# Side-chain swaps in a minibinder against a Frankiaceae GCN5 family acetyltransferase

The surface covered by the binder consisted of a loop with acidic side chains and exposed backbone, the helix that follows it, and a second loop leading into an arginine-bearing strand. It belonged to a GCN5 family acetyltransferase from Frankiaceae, and the sequence used may be one domain of that protein.

Target sequence: MKNVITSLDRPANPPWQPLQAEGWKLSDSPELLDRHQVWRWLSLEAAWSRGRSQEAVNTSLDHSLTVGVYDPAGRQRGVARCVTDRVAVGFIDDVYVDADHRGKGVGRWLVCGLLQHRLLRGISQFTLVTEDAHAHYAASGFTPLTKLQRWMQWRRDTGSAYTPDPWAPGSPPSSVS

Starting design, 78 residues: QEPLTPGEEAAINRRQLNTIAEVRGEYQRSLARYADALANGSPQEIAKERYRVKVQLEHLQYQIARNKRFLAKMAAAR

The predicted pose of the binder on its target:
């Protein structure tokens, strides 16, 4: 008897589907984006970004493709941003969900909104960093990187000693203005 | 980016106005918490609630300014 079809039998009944039915909305509208709320979340609540200035948050939003989730009244309840050239690079950052609305699929909705965004369809690989949410992102199809030796890192606190600064005062003038 | 339809404009305006109303209520409640902290709280609680009032007032002011900018932008586009 087939009275019930569970989510285990299909690739996805999206966990945000009940929210959509209630009038919640995913949007990339700059007119709906609550930049002050995003600053409050990132600077005052999120461990990875605590203390970030309003200017820094606004600058990061200006240079990212950003999506938000909004409740039926229009209040923003989550954010995620993608640092991207819309062609080759897609780094998902600052995924944050209002504490009172966690566990409802908002975070996954935000991430899927970026991964499936029409302006990002040409990007073949998205990356992110997470301390403890691997299962959450695995549910959206993320996998751990397996060839870490392909990744090179330059850190400002150590790399500057090996990296002459061609822009320093007193350097010979560049031929490019 | 793309011009908004009148329906989209109205929907955005409604959501922005609803947000102003909600944030105004949050600000008013933060004032009540601050008053309680002044009467009953430690110096640390007082400082915390004073800062929350400041941030909440900033949020309310931001919401009002955002809606004014939106309406001006829509009027200029006509």
């Amino acid at each position: 008897m087939k009275n019930v079809i569970t989510s285990l039998d299909r690739p996805a009944n999206p966990p945000w589907q009940p929210l959509q039915a209630e009038g919640w909305k995913l949007s990339d509208s700059p007119e709906l984006l609550d930049r002050h709320q995003v600053w409050r979340w990132l600077s005052l609540e999120a461990a990875w970004s605590r203390g970030r200035s309003q200017e820094a948050v606004n600058t990061s939003l200006d240079h990212s493709l950003t999506v938000g989730v909004y409740d039926p009244a229009g209040r923003q309840r989550g954010v995620a941003r993608c640092v991207t050239d819309r062609v080759a690079v897609g780094f998902i950052d600052d995924v944050y969900v209002d504490a009172d609305h966690r566990g409802k699929g908002v975070g996954r909705w935000l991430v899927c909104g970026l991964l499936q965004h029409r302006l990002l369809r040409g990007i073949s690989q998205f990356t992110l960093v997470t301390e403890d949410a691997h299962a959450h992102y695995a549910a959206s199809g993320f996998t751990p990187l397996t060839k870490l030796q392909r990744w090179m890192q330059w850190r400002r606190d150590t790399g500057s000693a090996y990296t002459p600064d061609p822009w320093a005062p007193g350097s010979p003038p560049s031929s490019v203005s | 980016q793309e011009p908004l339809t009148p329906g989209e404009e109205a929907a955005i305006n409604r959501r922005q106005l609803n947000t102003i109303a909600e944030v105004r209520g949050e600000y008013q409640r933060s004032l009540a918490r601050y008053a309680d902290a002044l009467a009953n709280g430690s110096p640390q609680e007082i400082a915390k609630e004073r800062y929350r009032v400041k941030v909440q007032l900033e949020h309310l002011q931001y919401q009002i300014a955002r809606n004014k900018r939106f309406l001006a932008k829509m009027a200029a586009a006509r």

All structures and binding effects here were model predictions, and experiments might show something different.

In the starting model, the binder's first helix lay across target E31 and L32 and the second loop at A73, G74 and R75, reaching R77 in the strand. Its second helix followed the target's E31–D34 loop onto the helix carrying R35, H36, Q37, W39 and R40. Each mutant was made from the best design so far and compared with it.

Mutant 1. If V23D were made, binding to the target would probably be severely compromised. V23, on the binder's first helix, only grazed target R75, whereas the aspartate formed a salt bridge with it. Elsewhere, binder E58 lost its packing on target H36. Binder E22 and E26 already paired with R75, so another acid may have crowded like charges together for little return. The swap was dropped.

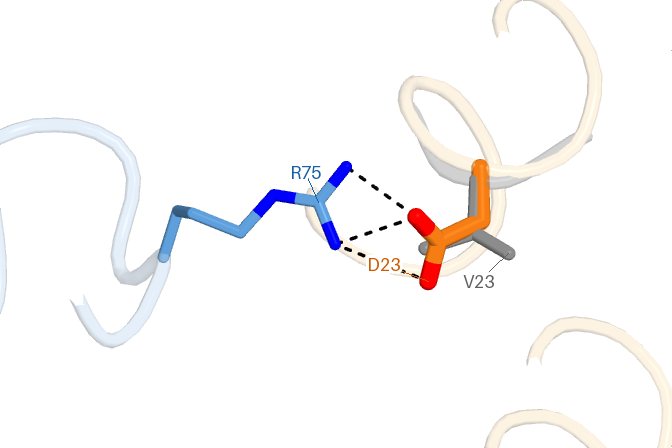
V23D beside target R75, with the old side chain in gray, the new one in orange and the target in blue. In every panel, a dashed line is a polar contact in that particular model; the description keeps to bonds found in a majority of the models.

Mutant 2. Put simply, T19S was predicted to make the binder stick about as tightly as before. This first-helix threonine brushed target G74 and R75, and serine brushed A73 and R75. Binder N18 lost its hydrogen bond to the target A73 backbone. Neither that bond nor the threonine's methyl group appeared to matter much, and T19 stayed.

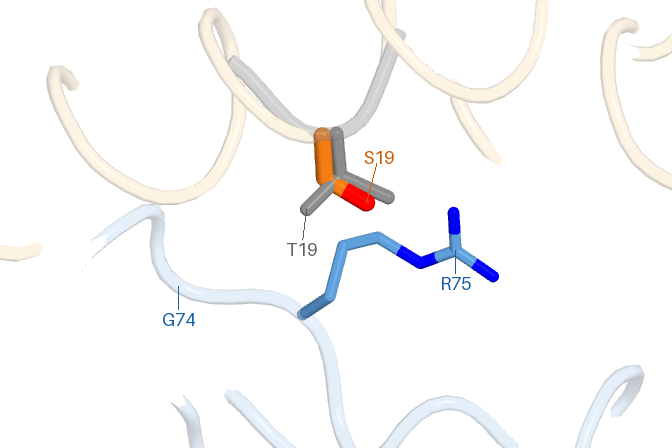
T19S with target G74 and R75.

Mutant 3. Following R15L, predicted binding was enhanced. The first-helix arginine had packed against target L32 and G74 and hydrogen-bonded to the D71 backbone, and leucine kept the packing without the bond. Binder T19 settled against target R75, while N18 lost its bond to target A73 and E22 its salt bridge to target R77. The site probably needed mainly a nonpolar contact, which leucine could supply with less flexibility and no charge. R15L was carried forward.

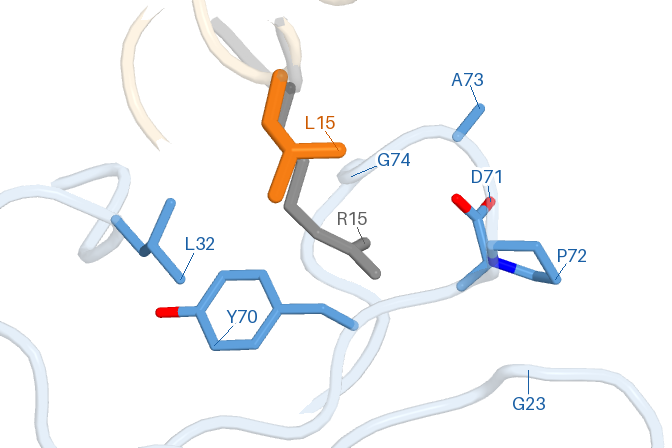
R15L among target L32, D71, A73 and G74.

Mutant 4. If Q16I, E26W and Q63Y were made together, binding would probably be much weaker. On the first helix, isoleucine gave up Q16's hydrogen bond to the target E31 backbone, and tryptophan traded E26's salt bridge with target R75 for packing on R40. On the second, tyrosine preserved Q63's bond to target D34. The binder shifted, losing I12's packing and bringing E22 and K48 near like charges on the target, D100 and R50 respectively. No single swap could be blamed, and none was kept.

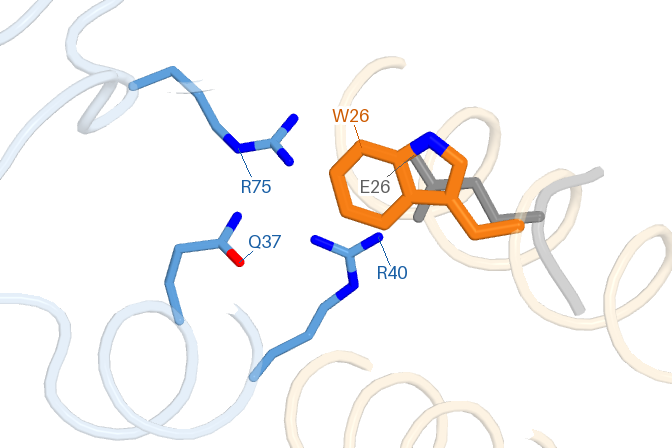
E26W with target Q37, R40 and R75, the old binder laid onto the new pose.

Mutant 5. In short, E22K, H59N and Q63I made the modelled binder stick far less tightly. Binder E22 had paired with target R75, H59 had hydrogen-bonded to target D34 and R40, and Q63 had also bonded to D34. The mutant could not be placed reliably, so its contacts were unknown. A lysine facing an arginine and a shorter side chain at 59 were both plausible causes. The set was discarded.

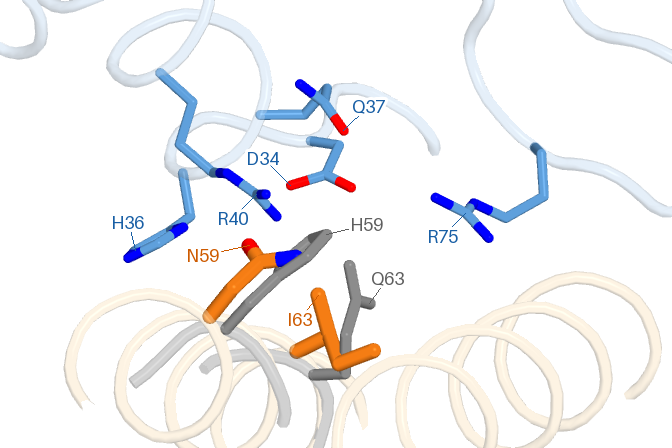
H59N and Q63I near target D34, H36, Q37 and R40, the mutant laid onto the earlier design's pose.

Mutant 6. Following R66V, computed binding was sharply reduced. R66 had reached from the binder's second helix to hydrogen-bond with the backbone of target L32 and L33, and with valine there was no dependable bound arrangement. A short nonpolar side chain cannot donate hydrogen bonds to backbone carbonyls, so the swap probably removed an anchor. R66 was retained.

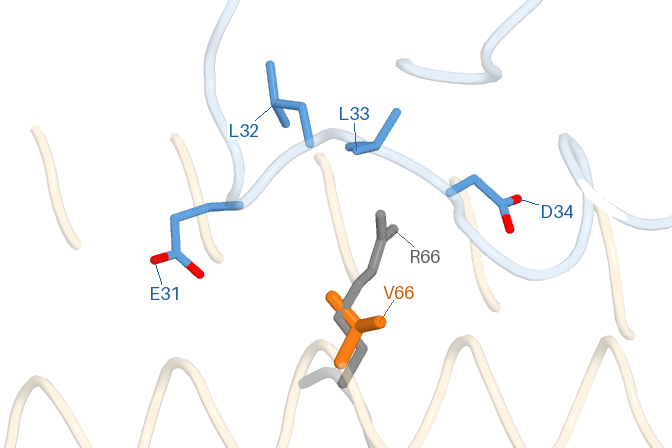
R66V against target E31, L32, L33 and D34, the mutant superposed on the earlier design's pose.

Mutant 7. If Q63L were made, binding would probably be improved. The second-helix glutamine had hydrogen-bonded to target D34, which leucine only skimmed. Elsewhere, binder N18 and T19 gained bonds to the backbone of target A73 and G74 respectively, and H59 gained packing on target Q37, although T19 and E22 stopped packing on target R75. The glutamine's bond was evidently dispensable, and leucine may have helped by favoring the helix or subtly reseating it. Q63L joined R15L in the best design so far.

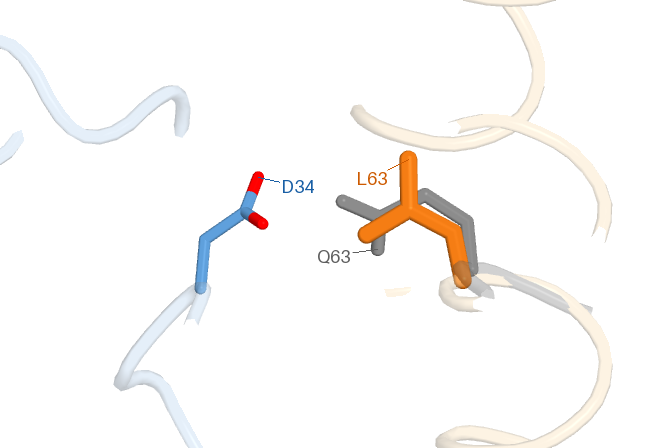
Q63L next to target D34.

Mutant 8. Put simply, Y62F left the binder expected to stick much as before. The second-helix tyrosine lay against target D34, R35 and H36 and hydrogen-bonded to the backbone of L33 and R35. Phenylalanine lost the bonds but kept the packing, which suggested that the ring did most of the work. With no clear gain, Y62 stayed.

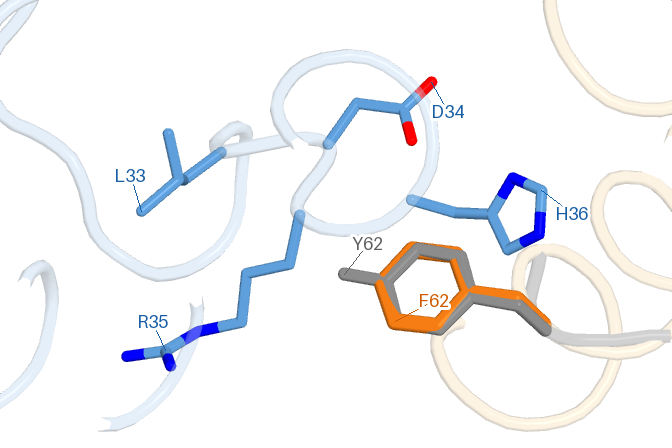
Y62F with target L33, D34, R35 and H36.

Mutant 9. Following N18I, E58H and H59Q, predicted binding fell steeply. Binder N18 had bonded to the target A73 backbone, E58 had rested on target H36, and H59 had linked target D34 and R40 while packing on H36 and Q37. No trustworthy pose remained to show new contacts. Changing two neighbors over the target helix may have spoiled the fit, but the swaps were not tested separately. All were dropped.

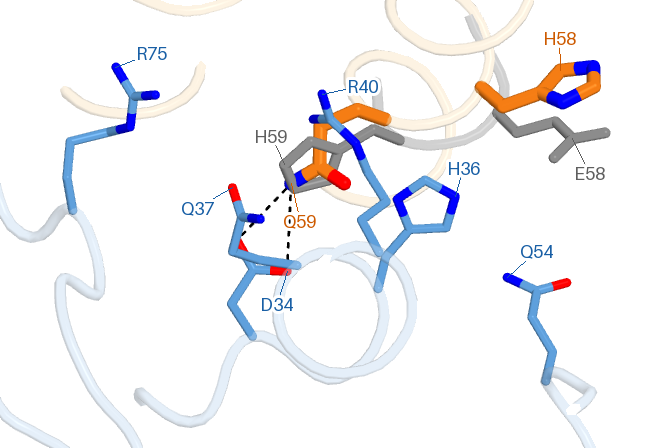
H59Q and E58H with target D34, H36, Q37 and R40.

Mutant 10. If R66V were made in the design now carrying L63, binding would probably again be badly compromised. Valine could not replace the arginine's bonds to the backbone of target L32 and L33, and the binder's placement again became uncertain. The gain from Q63L apparently did not make that anchor dispensable, so R66 stayed.

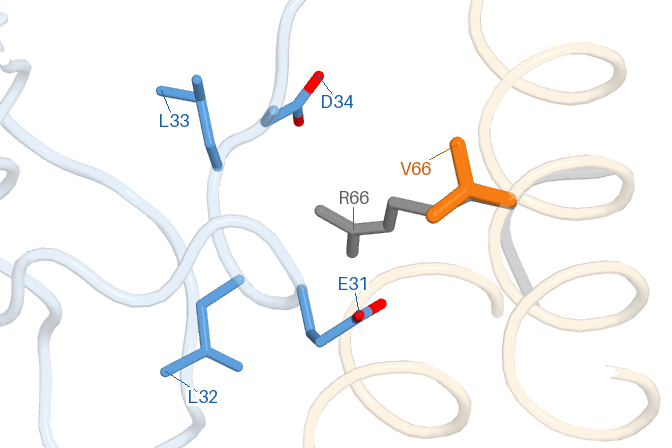
R66V beside target E31 through D34, the mutant overlaid on the earlier design's pose.

Mutant 11. In plain terms, A11L, V23E and H59Y were predicted to make the binder stick much less tightly. Position 11 made no lasting target contact before or after. E23 gained a salt bridge to target R75 while binder E26 lost its own, hinting at competition. Y59 packed on target D34, H36 and R40 and kept the bond to D34, but lost the bond to R40. Binder T19 also lost its bond to target G74, and V55 its packing on target W39. The result echoed V23D, though the bulkier tyrosine could also have been responsible. Nothing was carried forward.

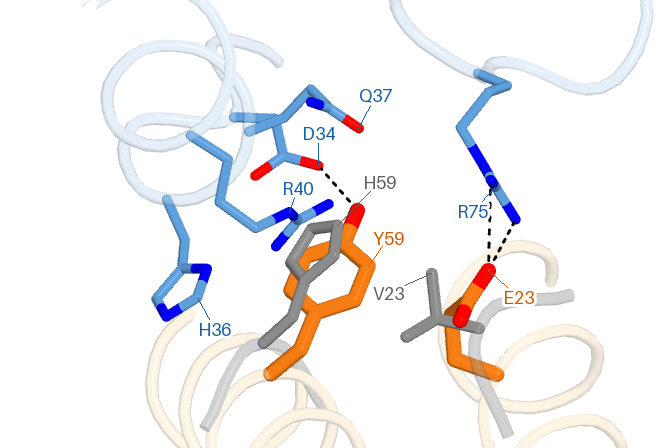
H59Y and V23E with target D34, H36, Q37, R40 and R75.

Mutant 12. Following L63P, modelled binding was greatly reduced. Leucine had made only glancing contact with target D34, yet the proline mutant had no reliable pose. Losing so light a contact hardly explained this. More likely, proline, which lacks a backbone amide hydrogen, disrupted the helix holding binder H59, Y62 and R66. L63 was kept.

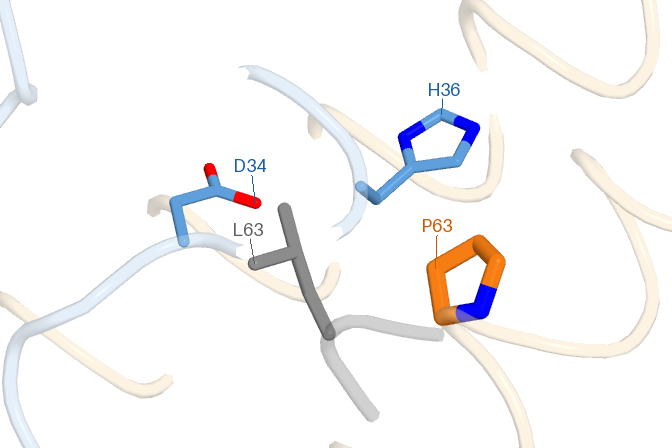
L63P near target D34 and H36.

Mutant 13. If L15A, L63R and R66K were made, binding would probably suffer heavily. The model could not settle on a complex, leaving only the old contacts as a guide. Alanine offered less surface than L15 for target L32 and G74, arginine placed a charge where L63 had skimmed target D34, and lysine lacked the branched head with which R66 probably held the target backbone. Their separate effects were unresolved, and the set was dropped.

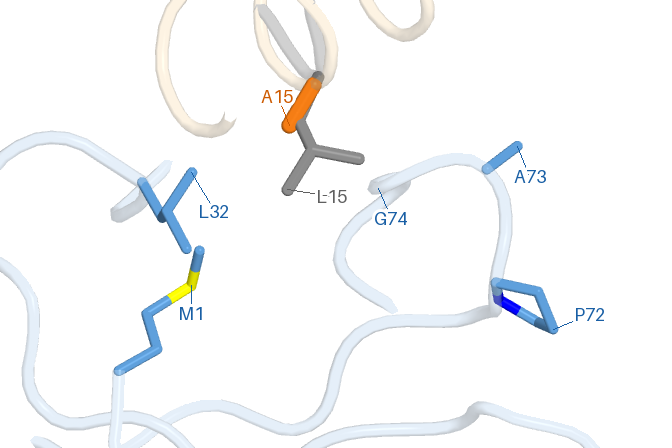
L15A with target L32, P72, A73 and G74, the mutant laid onto the earlier design's pose.

Mutant 14. Put simply, R66I was predicted to make the binder stick far less tightly. Like valine, isoleucine had no side-chain donor for the backbone of target L32 and L33, and it gave no convincing pose. A little more nonpolar bulk seemed no substitute for those bonds, although the beta-branching of both residues may also have strained the helix. R66 remained.

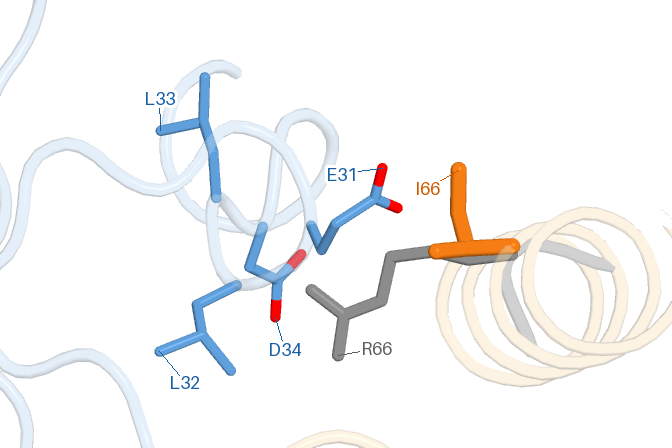
R66I against target E31 through D34, the mutant superposed on the earlier design's pose.

Mutant 15. Following I12V, R52M and Q56D, predicted binding was enhanced. On the first helix, valine only brushed target E31 and L32, where isoleucine had packed. On the second, R52 had made no steady contact, whereas methionine lightly met target R40, and D56 replaced a hydrogen bond to R40 with a salt bridge. Binder H59 lost its bond to R40, while E22 regained packing on target R75 and its bridge to R77. Removing a positive charge and adding a negative one near R40 plausibly helped, though no swap was isolated. All three were kept.

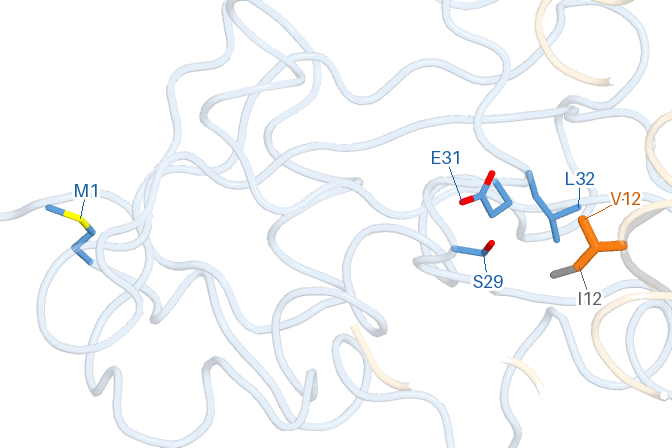
I12V with target S29, E31 and L32.

Mutant 15 was the best design overall. It carried I12V, R15L, R52M, Q56D and Q63L, had a confidently modelled interface, and was predicted to bind far better than the start.

Final sequence: QEPLTPGEEAAVNRLQLNTIAEVRGEYQRSLARYADALANGSPQEIAKERYMVKVDLEHLQYLIARNKRFLAKMAAAR

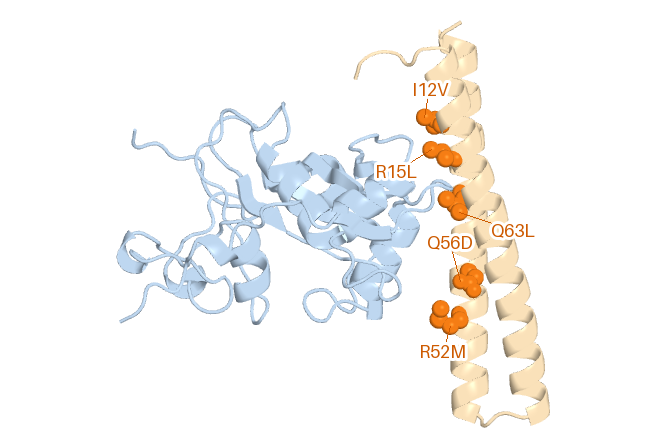
The whole final complex, with the target in pale blue, the binder in pale orange and the side chains that differ from the start as orange spheres.

Along the target's acidic loop, the predictions favored a binder with arginine at 66 to hydrogen-bond with the backbone, leucine at 15 to cover target L32 and G74, and an aromatic ring at 62, with or without a hydroxyl. At 63 they preferred leucine to glutamine despite the lost hydrogen bond. The best model also had acids at 22 and 26 facing target R75, an acid at 56 and a neutral residue at 52 near target R40, and histidine at 59 against target D34 and H36, although support for these came only from combined swaps. Binder Q16, Y51, V55, F70 and K73 added contacts but were never varied alone. The predictions argued against valine or isoleucine at 66, proline within the second helix, and an extra acid at 23, even one that formed a salt bridge.